# Reading a nanobody interface on a PilZ domain protein

The target was a PilZ domain-containing protein from a Gammaproteobacteria bacterium, possibly a single domain of it. The binder was a nanobody, numbered sequentially along its chain. All structures and binding outcomes here were computed, and none was measured.

Target: MTNFSDKPFREKRLFPRIVTQCQVLYRTPESKGWNVARLVDFSAIGMRIECDELLLLETPLSLQVKPCEDKVIPAISAEGRVVRCEPNADLRYEIACKLTKVSPA

Starting nanobody: DVQLVESGGGLVHPGGSLRLSCAASGRTSSISVMGWFRQAPGKDREFVAAIFLTVGIAYYADSVQGRFTISRDNDKNSVYLQMNSLKPEDTAVYYCAAKESYDDNFEPERFDYWGRGTQVTVSS

The target's site combined loops (F15, S43 to I45, I73, P74), strands (F42, I76, L99 to P104) and helical K12 and R13. The nanobody met it with CDR2, including positions 52 to 59, and CDR3, including 101 to 106. Each candidate was compared with its parent, the best design up to that point. Swapped positions always belong to the binder.

## 1. Positions 102 and 103

The first candidate swapped Y to D at position 102 and D to S at 103. Y102 had hydrogen-bonded to the backbone of target A44 and packed against target A44, I45 and L99 to V102. D103 had only grazed target I45.

The modelled interaction got much weaker, with no reliable pose. Replacing a broad ring with a short, charged group was a plausible cause, though the swaps were not separated.

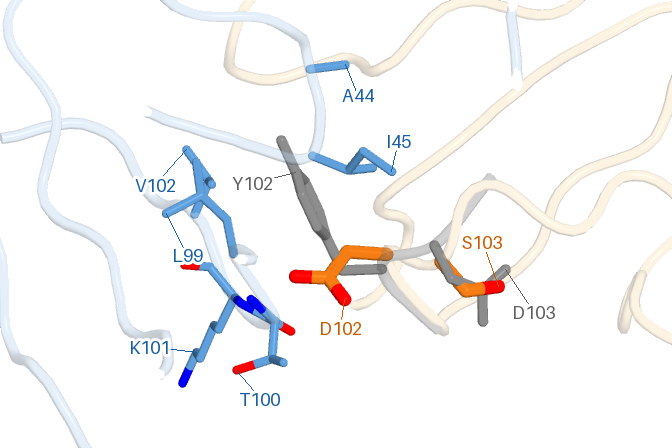
Y to D at 102 and D to S at 103, overlaid on the parent's pose near target A44, I45 and L99 to V102, with old side chains gray, new ones orange and target residues blue. The close-ups each come from a single predicted structure, whose polar contacts are dashed; the discussion ignores those that don't recur across predictions.

## 2. Positions 55, 59 and 106

This candidate swapped V to L at position 55, Y to D at 59 and F to W at 106. V55 had touched target A44 and I76, Y59 had touched target F15 and A44, and F106 had no steady contact.

Predicted affinity increased, and all three swaps were carried forward. L55 met target I76 and V102, D59 touched target F15 and formed a salt bridge with target R13, and W106 packed against that arginine. The pose shifted, taking binder I57 off target F42 and S43. Charge pairing and a longer hydrophobic reach may both have helped.

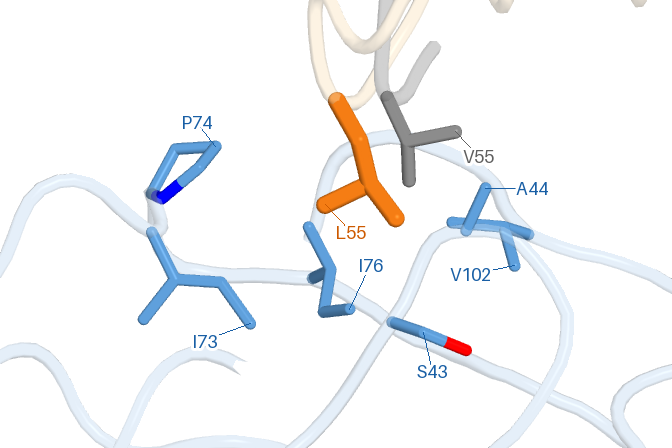
V to L at 55, near target A44, I76 and V102.

## 3. Position 102

The swap was Y to H at position 102, where tyrosine had bonded to the target's A44 backbone and packed against its A44 and L99 to V102.

Predicted affinity was essentially unchanged, so the parent stayed. Histidine kept the hydrogen bond but packed only against target T100 and V102, while binder L55 picked up target A44. A smaller polar ring apparently sufficed.

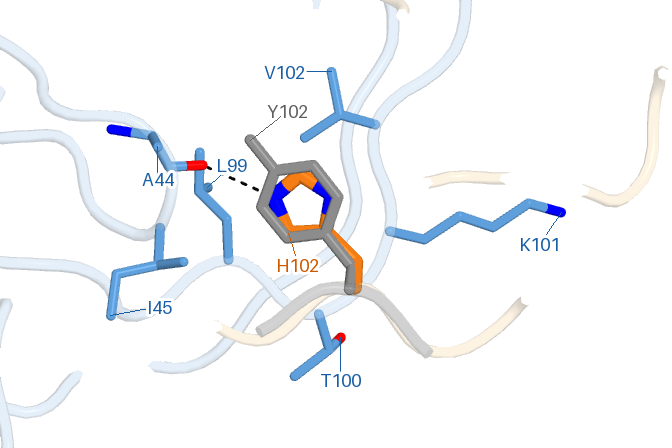
Y to H at 102, near target A44 and L99 to V102.

## 4. Positions 102, 104 and 105

Here the swaps were Y to M at position 102, D to W at 104 and N to Y at 105. Y102 had held its backbone bond, D104 had touched target R13, F15 and I45, and N105 had no steady partner.

The candidate was predicted to bind far more weakly and had no dependable pose. Methionine lacks tyrosine's hydroxyl, and the added rings might have crowded the interface.

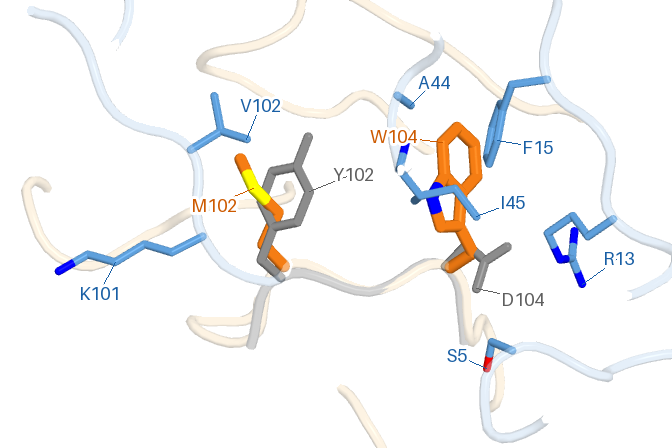
Y to M at 102 and D to W at 104, overlaid on the parent's pose near target R13, F15, A44 and I45.

## 5. Positions 59, 104 and 106

This candidate swapped D to G at position 59, D to G at 104 and W to F at 106. All three old residues had contacted target R13, and both aspartates had touched target F15.

Predicted affinity decreased sharply, and no convincing pose emerged. Removing two acidic side chains near an arginine could explain this, as could glycine's extra flexibility.

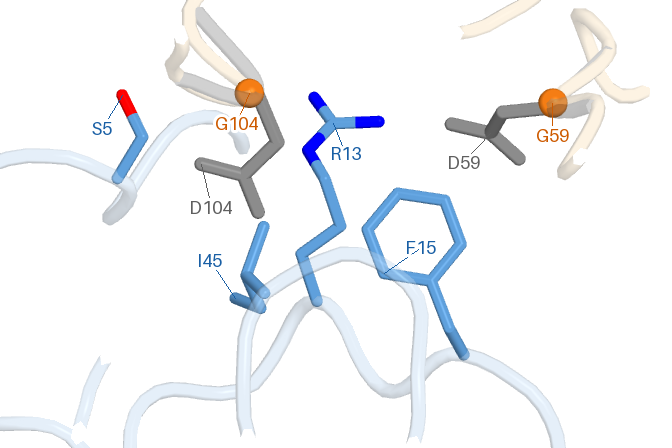
D to G at 59 and 104, overlaid on the parent's pose near target R13, F15 and I45.

## 6. Positions 52, 57 and 102

The swaps were F to I at position 52, I to Y at 57 and Y to D at 102. F52 and I57 had packed against target F15 and A44, F52 also against target I45, and Y102 had bonded to the target's backbone.

The modelled interaction became far weaker, leaving the pose uncertain. Every swap altered a neighbour of target A44, suggesting that this patch tolerated little remodelling.

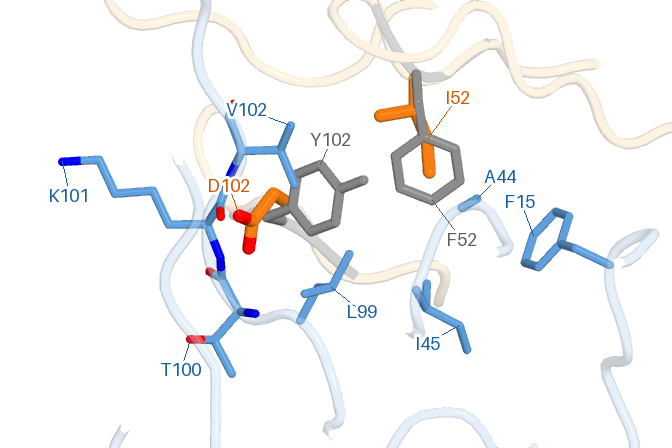
F to I at 52 and Y to D at 102, overlaid on the parent's pose near target F15, A44 and I45.

## 7. Positions 57 and 102

Next came I to V at position 57 and Y to R at 102. I57 had rested against target F15 and A44, and Y102 between target A44 and the L99 to V102 strand.

A large decrease in predicted affinity followed, with no trustworthy pose. Arginine can donate hydrogen bonds, but its charge may have fitted poorly near target K101. The shorter valine may also have contributed.

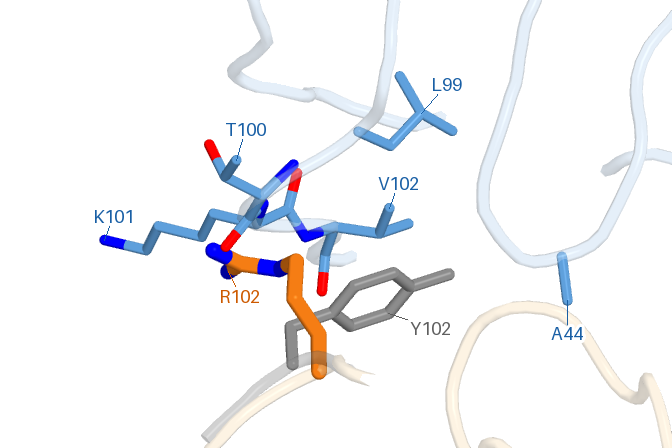
Y to R at 102, overlaid on the parent's pose near target A44 and L99 to V102.

## 8. Position 102

The only swap was Y to V at position 102, replacing the residue bonded to the target's A44 backbone.

This candidate was predicted to bind much more weakly and could not be placed reliably. Position 102 alone was therefore enough to disrupt the model. Unlike histidine, valine offers neither a ring nor a polar group, which probably mattered.

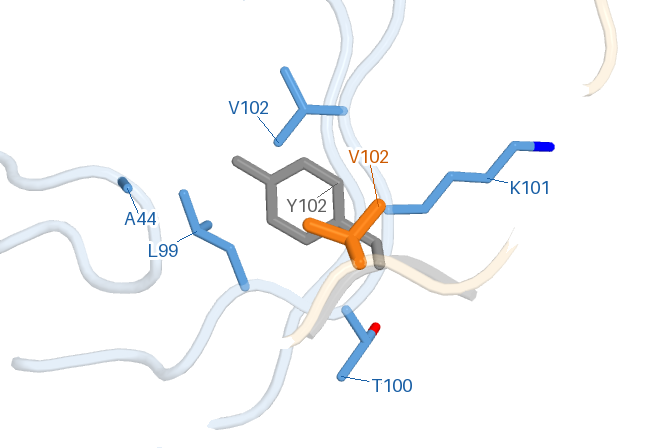
Y to V at 102, overlaid on the parent's pose near target A44 and L99 to V102.

## 9. Positions 52 and 106

The candidate swapped F to A at position 52 and W to D at 106. F52 had covered target F15, A44 and I45, while W106 had leaned on target R13.

Predicted affinity decreased steeply, and the pose was unresolved. Alanine probably left the hydrophobic patch uncovered, though losing tryptophan could also have hurt.

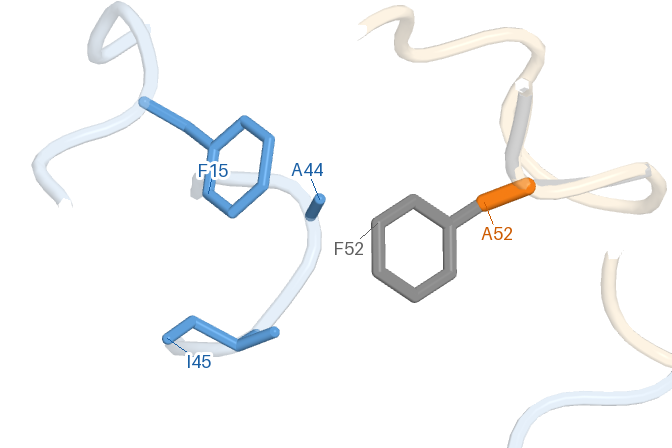
F to A at 52, overlaid on the parent's pose near target F15, A44 and I45.

## 10. Positions 52, 58 and 102

The swaps were F to L at position 52, A to V at 58 and Y to M at 102. F52 and Y102 had both packed against target A44, and A58 had just brushed target F15.

Without settling into a credible pose, the modelled interaction got much weaker. The replacements were all hydrophobic, so ring shape or hydrogen bonding may have been what was missing.

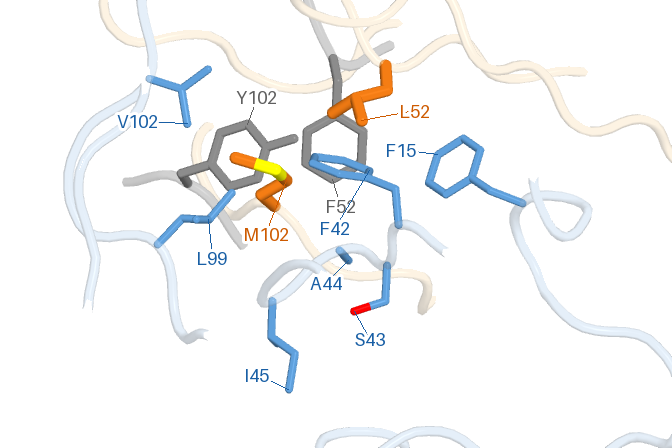
F to L at 52 and Y to M at 102, near target F15, A44, I45 and V102.

## 11. Positions 55, 59 and 104

This candidate swapped L to V at position 55, D to N at 59 and D to E at 104. L55 had touched target I76 and V102, D59 had paired with target R13, and D104 had met target R13, F15 and I45.

Conservative as the swaps were, predicted affinity decreased greatly, with no reliable pose. Asparagine cannot form a salt bridge, but the changed lengths at 55 and 104 were also possible causes.

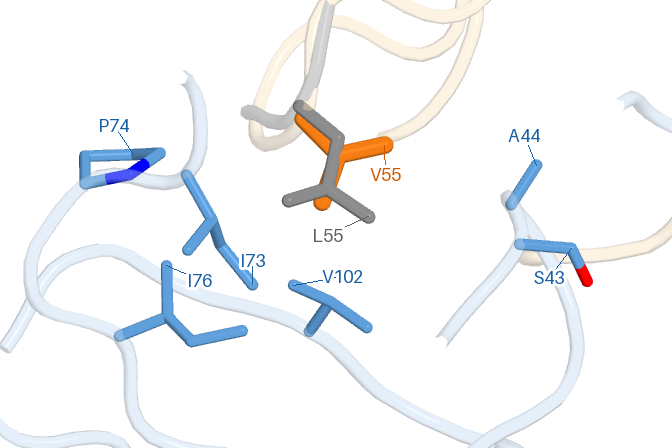
L to V at 55, overlaid on the parent's pose near target P74, I76 and V102.

## 12. Positions 57 and 102

The swaps were I to V at position 57 and Y to F at 102. I57 had contacted target F15 and A44, and Y102 had bonded to the target's A44 backbone.

The candidate was predicted to bind far more weakly and lacked a settled pose. Phenylalanine keeps the ring without the hydroxyl, hinting that the hydrogen bond mattered, although the valine's effect was never isolated.

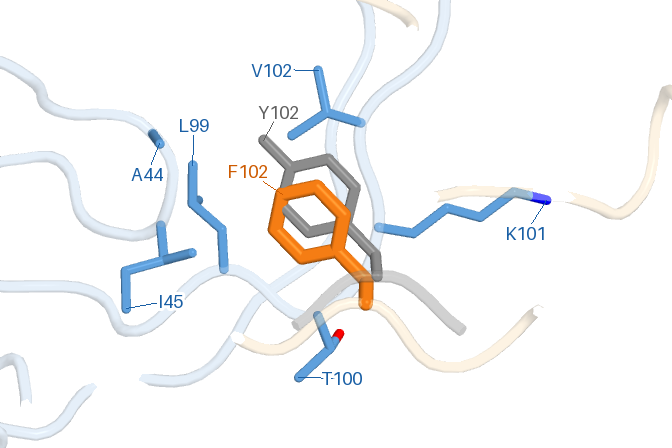
Y to F at 102, near target A44, I45 and L99 to V102.

## 13. Position 58

The single swap was A to P at position 58, where alanine had only skimmed target F15.

The modelled interaction got stronger, and this candidate became the parent. Proline made equally little contact, but binder L55 gained target P74. Because proline restricts the backbone, it may have helped by positioning CDR2.

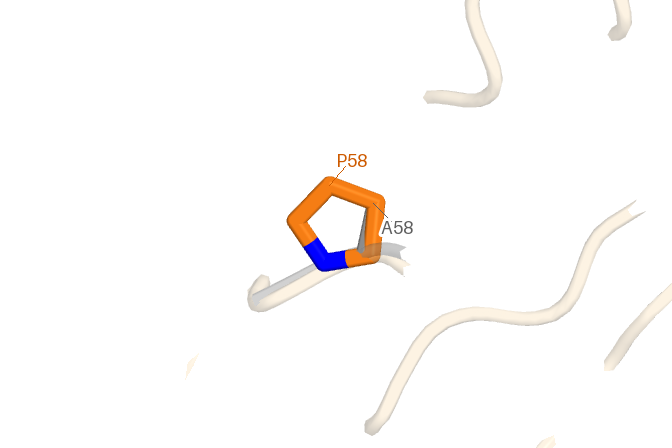
A to P at 58, with no target residue close enough to draw.

## 14. Position 104

This candidate swapped D to H at position 104. In the current parent, D104 had packed against target F15 and I45.

Predicted affinity decreased, and aspartate was retained. Histidine kept both contacts and binder Y102 gained target I45, so contacts did not explain the loss. A negative charge may have better suited the region near target R13.

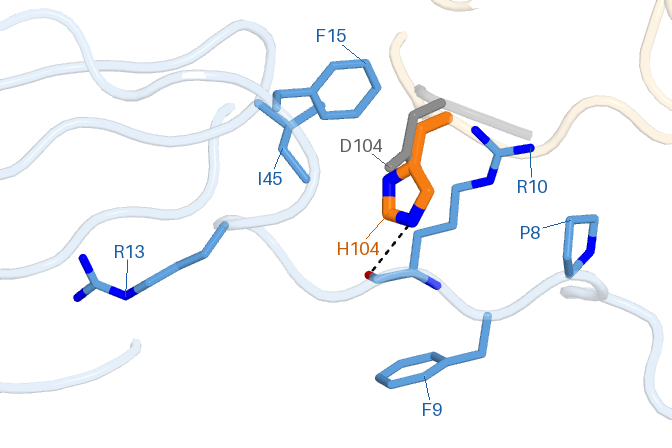
D to H at 104, near target R10, R13, F15 and I45.

## 15. Positions 54 and 101

The swaps were T to V at position 54 and S to E at 101. T54 had packed against target V102, S103 and P104, whereas S101 had no steady contact.

The candidate was predicted to bind more tightly, and both swaps were kept. V54 had threonine's partners, and E101 had no steady ones. Trading a hydroxyl for a methyl may have suited the target's valine and proline, but glutamate could have contributed indirectly.

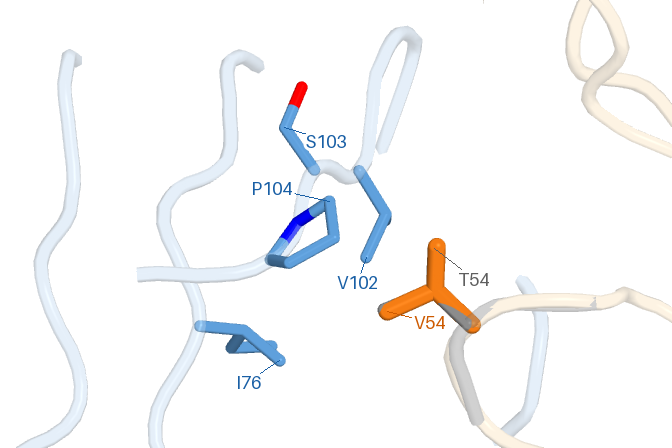
T to V at 54, near target I76 and V102 to P104.

## 16. Position 54

The swap was V to F at position 54, where valine had lain against target V102, S103 and P104.

The modelled interaction got weaker, so valine stayed. Phenylalanine touched the same residues, while binder L55 lost target P74 and gained target V102. The larger ring may have displaced its neighbour.

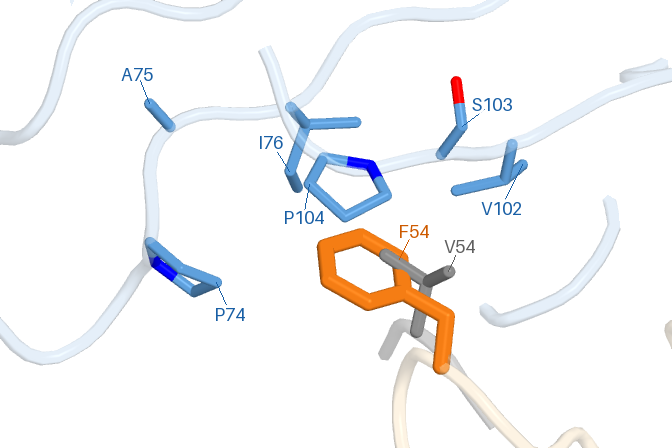
V to F at 54, near target P74, I76 and V102 to P104.

## The resulting design

Candidate 15 was the best overall, carrying V54, L55, P58, D59, E101 and W106. It was predicted to bind far more tightly than the starting nanobody, with a confidently modelled interface.

Final nanobody: DVQLVESGGGLVHPGGSLRLSCAASGRTSSISVMGWFRQAPGKDREFVAAIFLVLGIPDYADSVQGRFTISRDNDKNSVYLQMNSLKPEDTAVYYCAAKEEYDDNWEPERFDYWGRGTQVTVSS

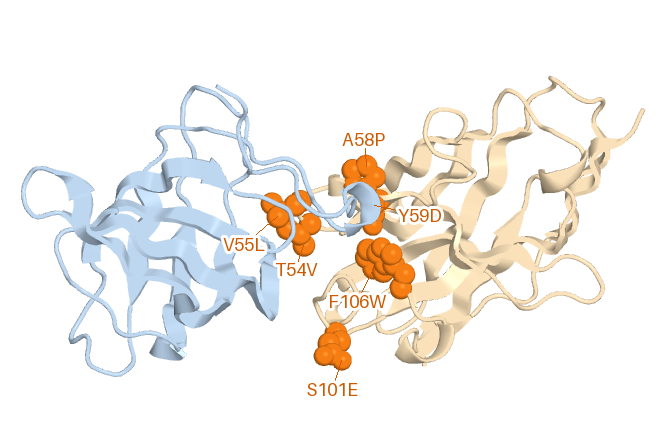
The whole final complex, with the target pale blue, the binder pale orange and side chains differing from the start as orange spheres.

## What the predictions favored

At binder position 102, the predictions favored a ring able to hydrogen-bond to the target's A44 backbone: tyrosine, or about equally histidine. Binder F52 and I57 covered the hydrophobic patch around target F15 and A44, although neither was swapped alone. Compact V54 suited target V102 to P104, and L55 reached target P74 and I76, possibly helped by P58.

Aspartates at binder positions 59 and 104 were favored beside target F15. The contacts with target R13, including the salt bridge, were absent from the final model, so they were less certain features. The models argued against valine at 102, a bulky ring at 54, histidine at 104, and combinations that stripped out the interface's rings or acidic side chains.